The target is large ribosomal subunit protein uL6 from Aliarcobacter butzleri.

Target sequence: MSRIGKKPITIPAGIEVTVNGTLISVKKGNNVSTVETHGRVGIEVANGQVILTRNGDTKESSAFWGTYRALTANAINGLHEGFTKSLEINGVGYRATLKGDILELALGYSHPINYEIPKGLEITVEKNIVSVKGADKQQVGQAAAIIRGFRKPEPYKGKGVKYTDEKIIRKAGKTSKK

Starting binder: GLEEALRAMMSLAERLAKTMKPEQAEIMILIAQQQVRVFRRRASEGESEEEVLRLIAQQMQVLREMHEADQ

The two are predicted to dock like this:
Amino acid sequence: MSRIGKKPITIPAGIEVTVNGTLISVKKGNNVSTVETHGRVGIEVANGQVILTRNGDTKESSAFWGTYRALTANAINGLHEGFTKSLEINGVGYRATLKGDILELALGYSHPINYEIPKGLEITVEKNIVSVKGADKQQVGQAAAIIRGFRKPEPYKGKGVKYTDEKIIRKAGKTSKK
Amino acid sequence: GLEEALRAMMSLAERLAKTMKPEQAEIMILIAQQQVRVFRRRASEGESEEEVLRLIAQQMQVLREMHEADQ
Repeated sequence: MSRIGKKPITIPAGIEVTVNGTLISVKKGNNVSTVETHGRVGIEVANGQVILTRNGDTKESSAFWGTYRALTANAINGLHEGFTKSLEINGVGYRATLKGDILELALGYSHPINYEIPKGLEITVEKNIVSVKGADKQQVGQAAAIIRGFRKPEPYKGKGVKYTDEKIIRKAGKTSKK
Repeated sequence: GLEEALRAMMSLAERLAKTMKPEQAEIMILIAQQQVRVFRRRASEGESEEEVLRLIAQQMQVLREMHEADQ
């Protein structure tokens, strides 16, 4: 059973993937992520895709293929979409405003909070949604947690700053009526 | 001065964190540390010491309000 033709990795627009020997380089602008395969897999970049092939039919070669495919896909996804955490600001008079590299948050306190946007992060504000994006998942998560911590949501009323997908992660489906 | 005010803000955050659950306590400390960097940067970029000290006092009041809201 071949897994090669069923699992290519699509290279999104704006991402360059190059191979130098056994090293896969994934680049978006000035951001570079690398995957060192040590020759344990075959590597082909063609037709906007990265294709990794097993070097043999052993359990070890199959494990290497899965490992390096996952690492390569993660490097591409990290640079392309990046990691994103979105926050929803709910409450009358609450708002977020971008002022250069400062996110100003009016959250019902006596004064607004000025959050300095760390290097490596992009913060966007659209209506009441604040999105934190970056290539480093931990950095994105920490920044989002800090912003949420400025005024955590009230129970189920939603007033405050919440992650947009905390309760929406479940697919809308039949909540079992019982 | 500036450094005295920044230490006062950190001391306040540390005292407030002692009465918060561990997760919220960590976030209170992270917030205060981030604010220290913001105010040092404002001072280094030429804002008057008087203005920065006033802003620090305002943010210390916000930290107390954040703590009240968490209680």

All structures and outcomes here are computed, and none has been measured by experiment.

Does swapping the binder's Gln24 to Arg, Ile31 to Met, Gln35 to Ala and Arg37 to Val, all in helix 2, make the association less stable? Yes, it is predicted to be less stable, so the starting design remains the baseline. Ala35 cannot make glutamine's hydrogen bond to the backbone of target Asn114, and binder Asp70 loses its salt bridge to target Lys152. These losses may outweigh new contacts from Arg24 to target Gly149 and Met31 to target Ile113. Throughout, residues numbered above 100 are the target's, and the rest are the binder's.

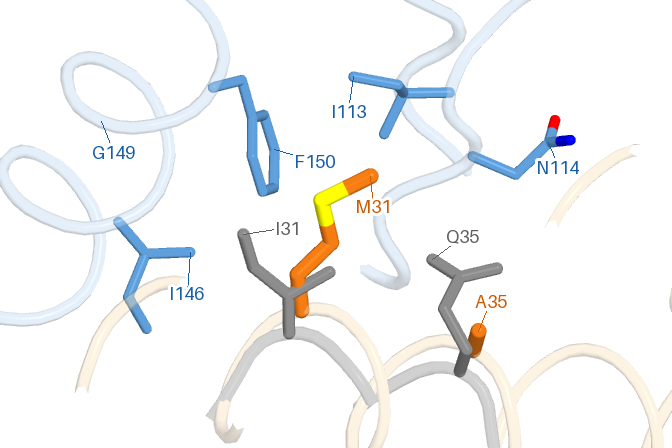
Ile31 to Met and Gln35 to Ala near Ile113, Asn114 and Phe150, with old side chains gray, new ones orange and target residues blue. In every panel, a dashed line is a polar contact in that particular model; the text goes by what most predictions agree on, which may be fewer bonds.

What do Gln24 to Arg, Leu30 to Asn, Glu65 to Met and Ala69 to Met do to affinity? They sharply reduce predicted affinity, leaving no reliable pose to inspect. In the baseline, Leu30 rests against Ile146, and Glu65 in helix 3 hydrogen bonds to both the backbone and side chain of Ser110. Asparagine is less hydrophobic and methionine is a poor hydrogen bonder, so either could be costly.

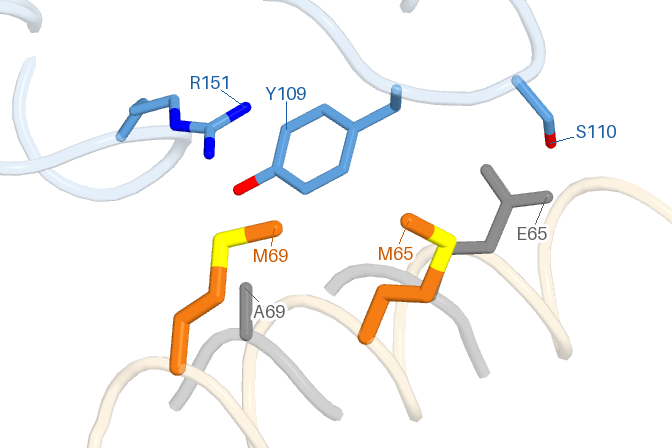
Glu65 to Met and Ala69 to Met beside target Tyr109, Ser110 and Arg151.

With Leu30 to Met, Gln34 to Asn and Val38 to Gln, does the binder hold on more tightly than the baseline? Yes, more tightly in the prediction, and all three swaps enter the baseline. Val38 only grazed the target strand, whereas the longer, polar Gln38 lies against Ile102 and Glu116 and hydrogen bonds to Glu116 and the Asn114 backbone. Asn34 keeps the bond to the Glu116 backbone, and Met30 reaches Gln142 as well as Ile146. Amides suit exposed strand backbone, though the credit belongs to the set.

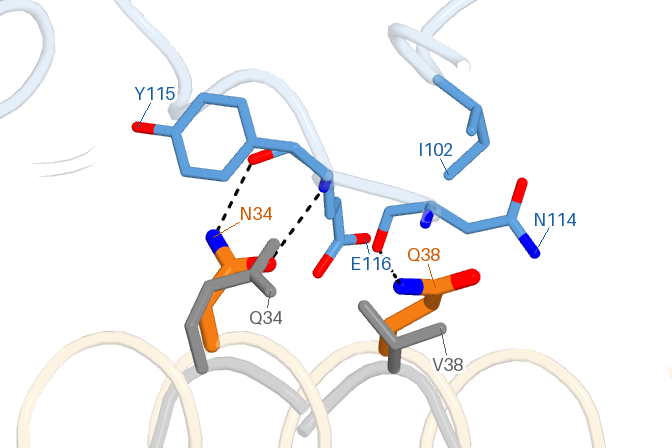
Gln34 to Asn and Val38 to Gln beside target Ile102, Asn114, Tyr115 and Glu116.

Do Gln35 to Tyr, Glu51 to Lys, Gln59 to Thr and Gln61 to Glu weaken the association? No, the modelled association becomes more stable, and all four are carried forward. Tyr35 preserves the hydrogen bond to the Asn114 backbone and adds packing against that residue, as does Gln38. This may offset the bonds lost between position 59 and the Pro112 backbone and between Gln38 and Glu116. Lys51 makes no lasting contact, and Glu61 only skims Ser110 and His111.

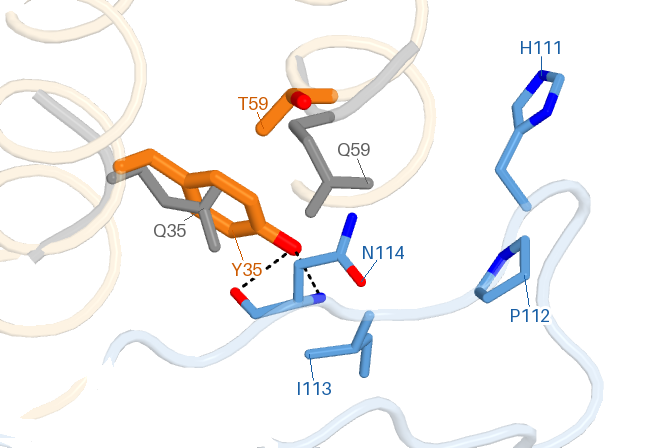
Gln35 to Tyr and Gln59 to Thr along target His111, Pro112, Ile113 and Asn114.

What happens to affinity with Met30 to Lys, Ile31 to Arg, Arg41 to His and Glu61 to Asp? Predicted affinity falls steeply, and the binder finds no convincing placement. Met30 and Ile31 had covered the hydrophobic Ile146 and Phe150, where charges would be expensive to bury. Histidine, shorter and mostly neutral, is also unlikely to maintain Arg41's salt bridges to Asp101 and Glu116.

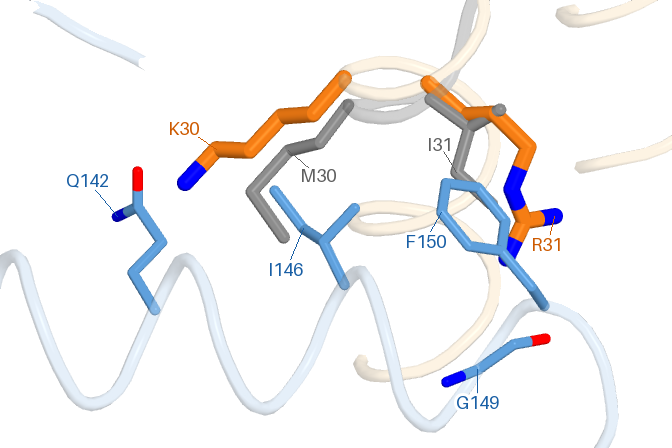
Met30 to Lys and Ile31 to Arg facing target Gln142, Ile146 and Phe150.

Does a variant with Ile31 to Val, Asn34 to Lys and Tyr35 to Phe bind more tightly? No, it is expected to bind far less tightly. Val31 still meets Phe150 and Lys34 still bonds to the Glu116 backbone, but Phe35, lacking a hydroxyl, loses the bond to Asn114. Gln38 also slips off Ile102 and Asn114, and Arg41 parts from Asp101, suggesting a disturbance along the whole strand contact.

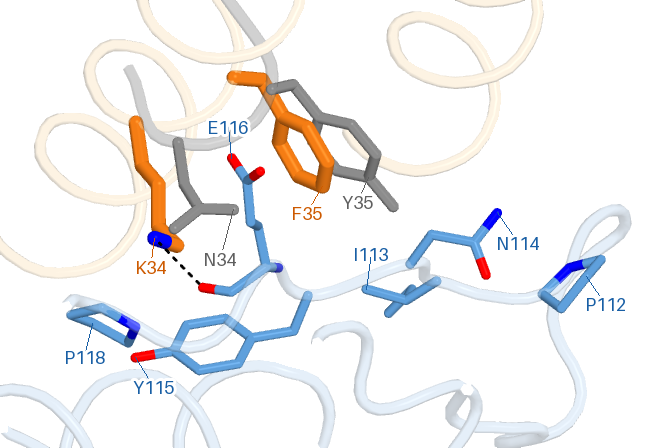
Asn34 to Lys and Tyr35 to Phe beside target Asn114, Tyr115 and Glu116.

Is the complex less stable after Gln24 to Tyr, Asn34 to His and Asp70 to Arg? Yes, much less stable by computation. Arg70 reaches the Lys152 backbone, but replaces a salt bridge with a pairing of like charges. Tyr24 and His34 keep their predecessors' contacts, yet Tyr35 and Gln38 lose packing on the strand, perhaps displaced by the histidine ring.

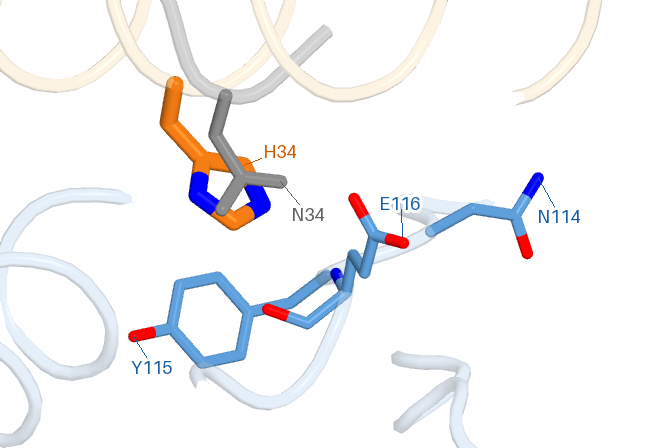
Asn34 to His beside target Asn114, Tyr115 and Glu116.

How does affinity respond to Asn34 to Gln, Tyr35 to Asn, Gln38 to Val and Glu61 to Gln? It is predicted to drop greatly. Gln34 retains its contacts, but the smaller Asn35 and Val38 hardly reach the strand, so both hydrogen bonds to the Asn114 backbone disappear. New salt bridges, from Glu23 to Lys152 and Arg37 to Glu116, apparently cannot compensate.

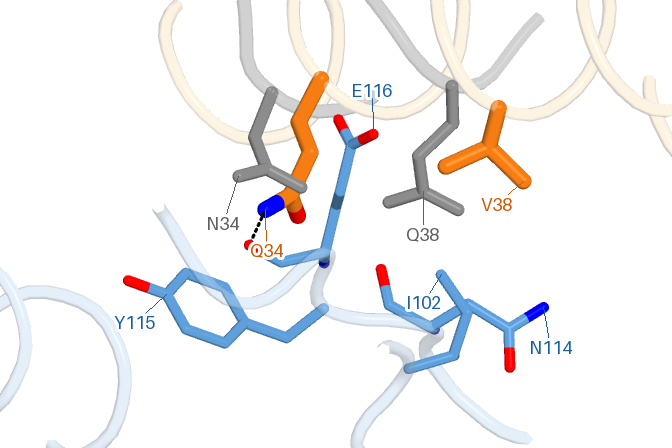
Asn34 to Gln and Gln38 to Val beside target Ile102, Asn114 and Glu116.

Do Gln24 to Met, Met30 to Leu and Gln38 to Met give a tighter binder? No, predicted binding is about as tight, and the baseline stands. Met38 gives up the hydrogen bond to Asn114 but covers the same residues as glutamine, which hints that reach matters here. Leu30 matches methionine's contacts, while Met24 adds Gly149 and could be masking a small cost elsewhere.

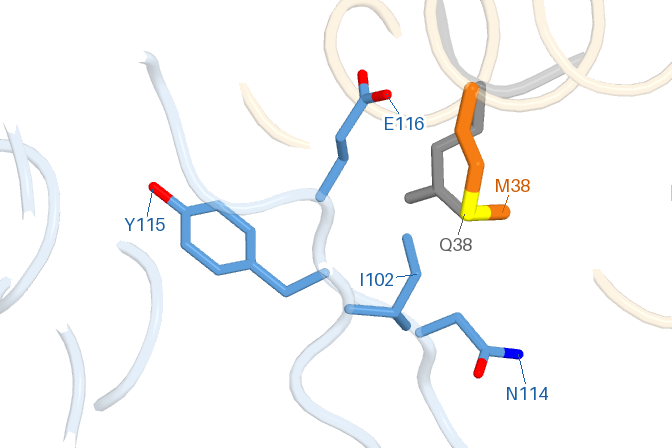
Gln38 to Met against target Ile102, Asn114 and Glu116.

Do Met30 to Leu, Ile31 to Leu and Val52 to Leu destabilize the association? No, computed stability is about the same, and the swaps are not kept. Leu30 stays on Ile146 while leaving Gln142, and Leu31 adds Ile113 to its contact with Phe150. Position 52 stays clear of the target. This hydrophobic patch seems to accept similar side chains of different shapes.

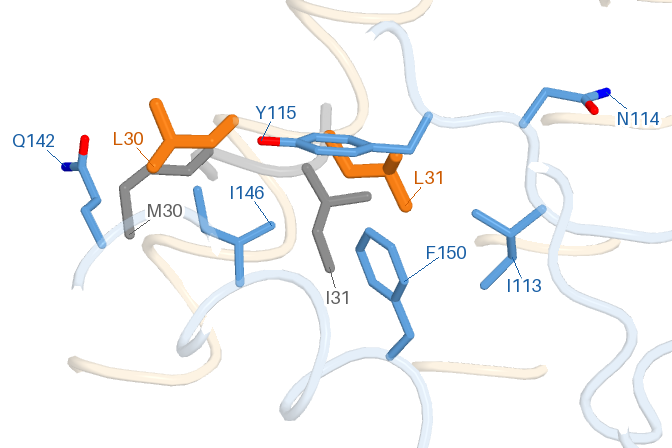
Ile31 to Leu and Met30 to Leu near target Ile113, Ile146 and Phe150.

What do Asn34 to His, Val52 to Ile and Arg54 to Glu do to affinity? They reduce it, according to the prediction. Neither 52 nor 54 has a lasting contact before or after, which points toward His34, although indirect effects remain possible. It bonds to the Glu116 backbone as asparagine does, but once again Tyr35 loses packing with Asn114, and Gln38 with Ile102 and Asn114. A swap can keep its own contacts while its neighbours lose theirs.

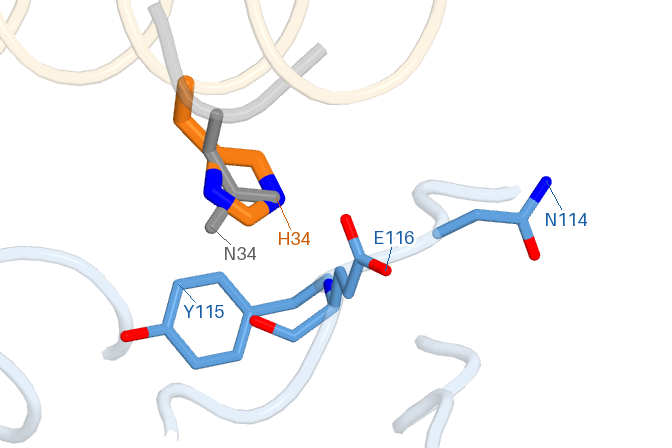
Asn34 to His next to target Asn114, Tyr115 and Glu116.

Is binding tighter with Gln24 to Thr, Ile27 to Met, Tyr35 to His and Arg37 to His? No, it is modelled as less tight. His35 reproduces tyrosine's contacts, His37 gains a hydrogen bond to Glu116, and position 27 shifts from Ala145 to Ile146. However, the short Thr24 scarcely reaches Lys152, Asp70 loses its salt bridge there, and Met66 leaves Ile113. A looser hold on the Lys152 loop is one plausible cause.

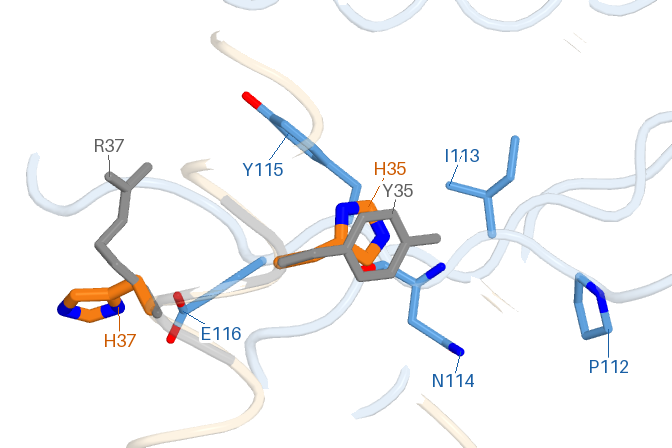
Tyr35 to His and Arg37 to His beside target Asn114 and Glu116.

Do Asn34 to Val, Glu61 to Tyr, Glu65 to Trp and Asp70 to Glu make the association less stable? Yes, predicted stability falls so far that no trustworthy pose emerges. Valine has no polar side chain to offer the Glu116 backbone, and bulky tryptophan is an unlikely substitute for glutamate at Ser110. With no dependable structure, these explanations remain conjecture.

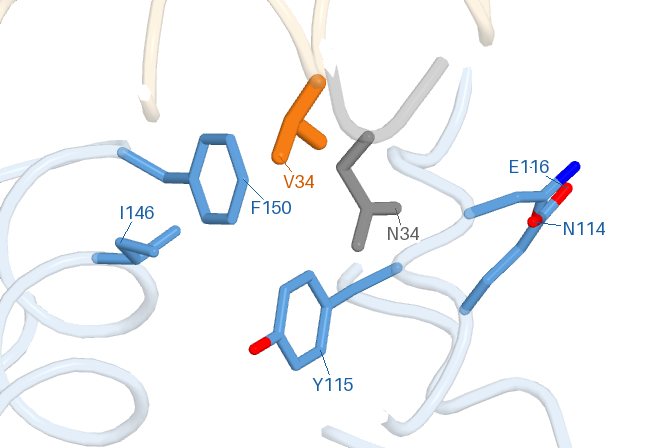
Asn34 to Val near target Tyr115, Glu116 and Ile146.

Where does affinity go with Met30 to Glu, Gln38 to Asn, Arg41 to Gln and Gln58 to Arg? Far down, in the prediction. Neutral Gln41 loses the salt bridges to Asp101 and Glu116, and Asn38, one carbon shorter than glutamine, only brushes the strand. Glu30 hydrogen bonds to Gln142 but puts a charge against Ile146, probably a poor trade. Arg58 simply keeps the contact with His111.

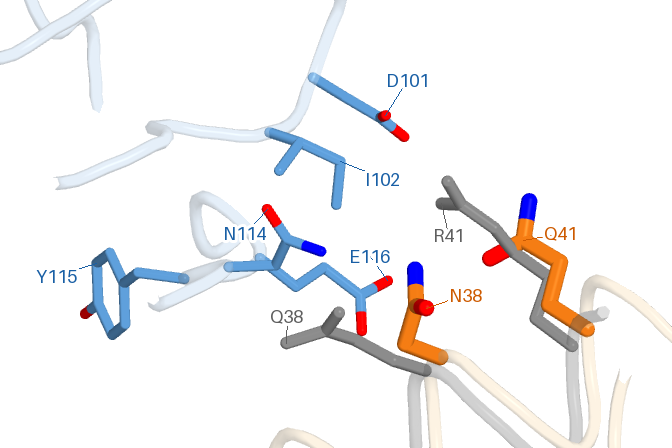
Gln38 to Asn and Arg41 to Gln near target Asp101, Ile102, Asn114 and Glu116.

Does the variant with Ile27 to Val, Ile31 to Leu and Val62 to Leu bind more tightly than the baseline? No, it is expected to bind about equally, so the baseline is unchanged. Val27 moves from Ala145 to Gly149 and Phe150, and Leu31 again adds Ile113. In helix 3, Leu62 keeps Tyr109 and trades His111 for Ile113. Hydrophobic contacts are redistributed, seemingly with little net effect.

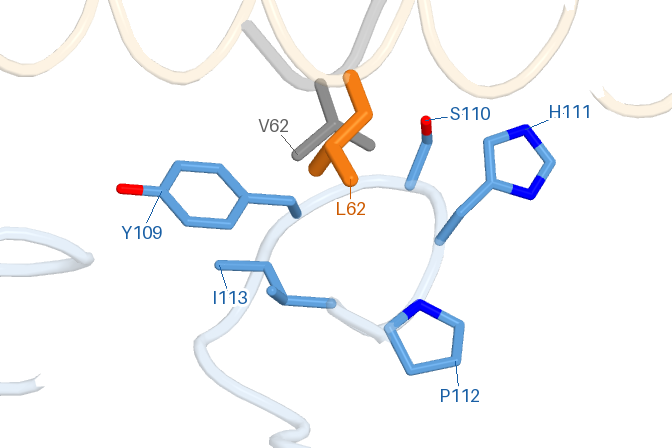
Val62 to Leu among target Tyr109, His111 and Ile113.

Does the association suffer from Asn34 to Asp, Glu65 to Asn, Met66 to Lys and Ala69 to Leu? Yes, it is computed to be much less stable. Asp34 loses the bond to the Glu116 backbone, perhaps because a carboxylate cannot donate a hydrogen bond as an amide can. Asn65 misses the Ser110 backbone, and charged Lys66 abandons Ile113 and Phe150. New contacts from Lys66 to the Gly149 backbone and Leu69 to Tyr109 appear insufficient.

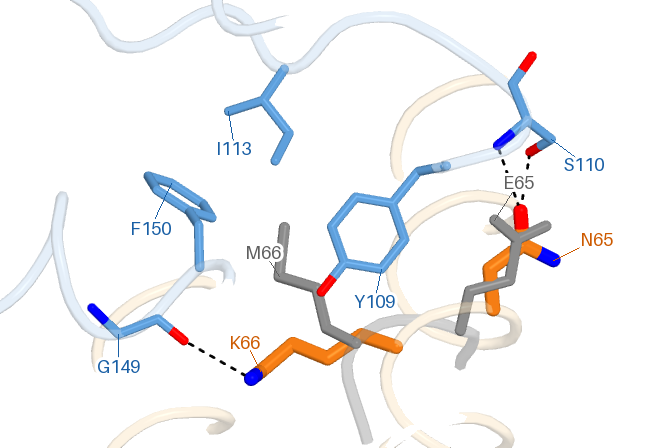
Met66 to Lys and Glu65 to Asn near target Tyr109, Ser110, Ile113 and Phe150.

What is the effect on affinity of Gln38 to Lys, Glu61 to Gln and Glu65 to Ser? A large predicted reduction. Lys38 touches only Glu116, forming no salt bridge despite the opposite charge, and the unchanged Asn34 loses its hold on Tyr115 and Glu116. Little Ser65 still meets Tyr109 but makes no bonds to Ser110. Both helices thus lose polar anchors, which likely explains the drop.

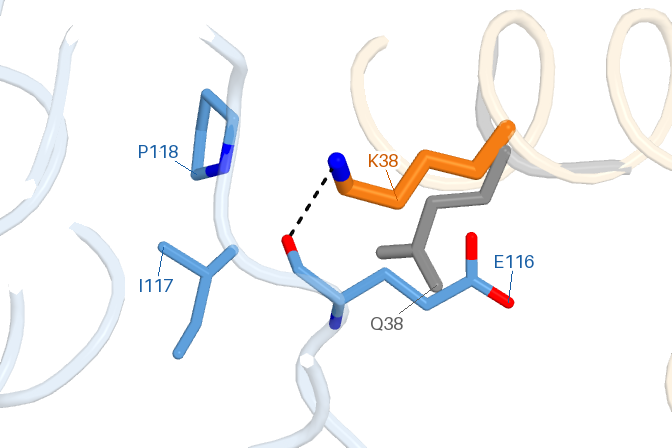
Gln38 to Lys near target Glu116, Ile117 and Pro118, with the old binder laid onto the new pose.

Do Asn34 to Tyr, Tyr35 to Ser, Gln38 to Leu and Glu65 to Gln tighten binding? No, modelled binding is far weaker. Gln65 preserves glutamate's contacts, so the trouble probably lies in helix 2. Tyr34 leans on Tyr115 without bonding to Glu116, Ser35 and Leu38 lose the bonds to Asn114, and Arg41 separates from Asp101.

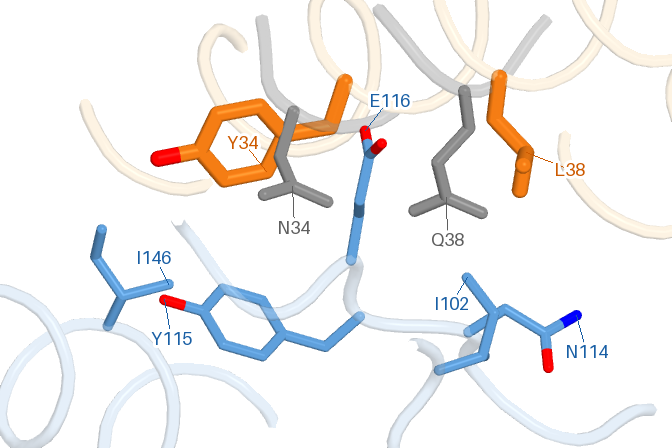
Asn34 to Tyr and Gln38 to Leu beside target Ile102, Asn114, Tyr115 and Glu116.

The best design overall comes from the fourth trial and carries Met30, Asn34, Tyr35, Gln38, Lys51, Thr59 and Glu61. It has a confidently modelled interface and is predicted to bind far better than the start.

Final binder: GLEEALRAMMSLAERLAKTMKPEQAEIMIMIAQNYVRQFRRRASEGESEEKVLRLIAQTMEVLREMHEADQ

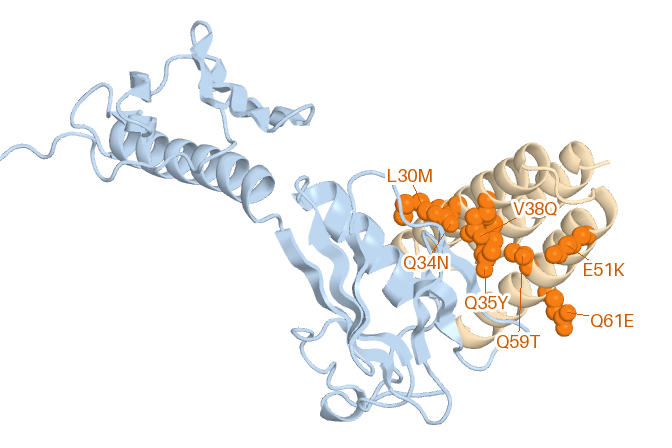
The whole final complex, with the target pale blue, the binder pale orange and side chains that differ from the start as orange spheres.

So what does this target want? Along its strand from Asn114 to Glu116, the predictions favor a compact amide at binder position 34, a ring that can hydrogen bond at 35, and a long, unbranched, neutral side chain at 38, glutamine or possibly methionine. They favor hydrophobic residues at 27, 30, 31, 62 and 66 against the surface formed by Tyr109, Ile113, Ala145, Ile146 and Phe150, with some freedom of shape at the first four. Around these, they favor Arg41 beside Asp101 and Glu116, a long polar residue such as Glu65 at Ser110, and Gln24 and Asp70 at Lys152.

Since the swaps come in groups, the warnings are inferences too. The predictions argue against charges on the hydrophobic patch, bulky or acidic replacements for Asn34, shortened side chains at 35, 38 or 65, and giving up the salt bridges at 41 and 70.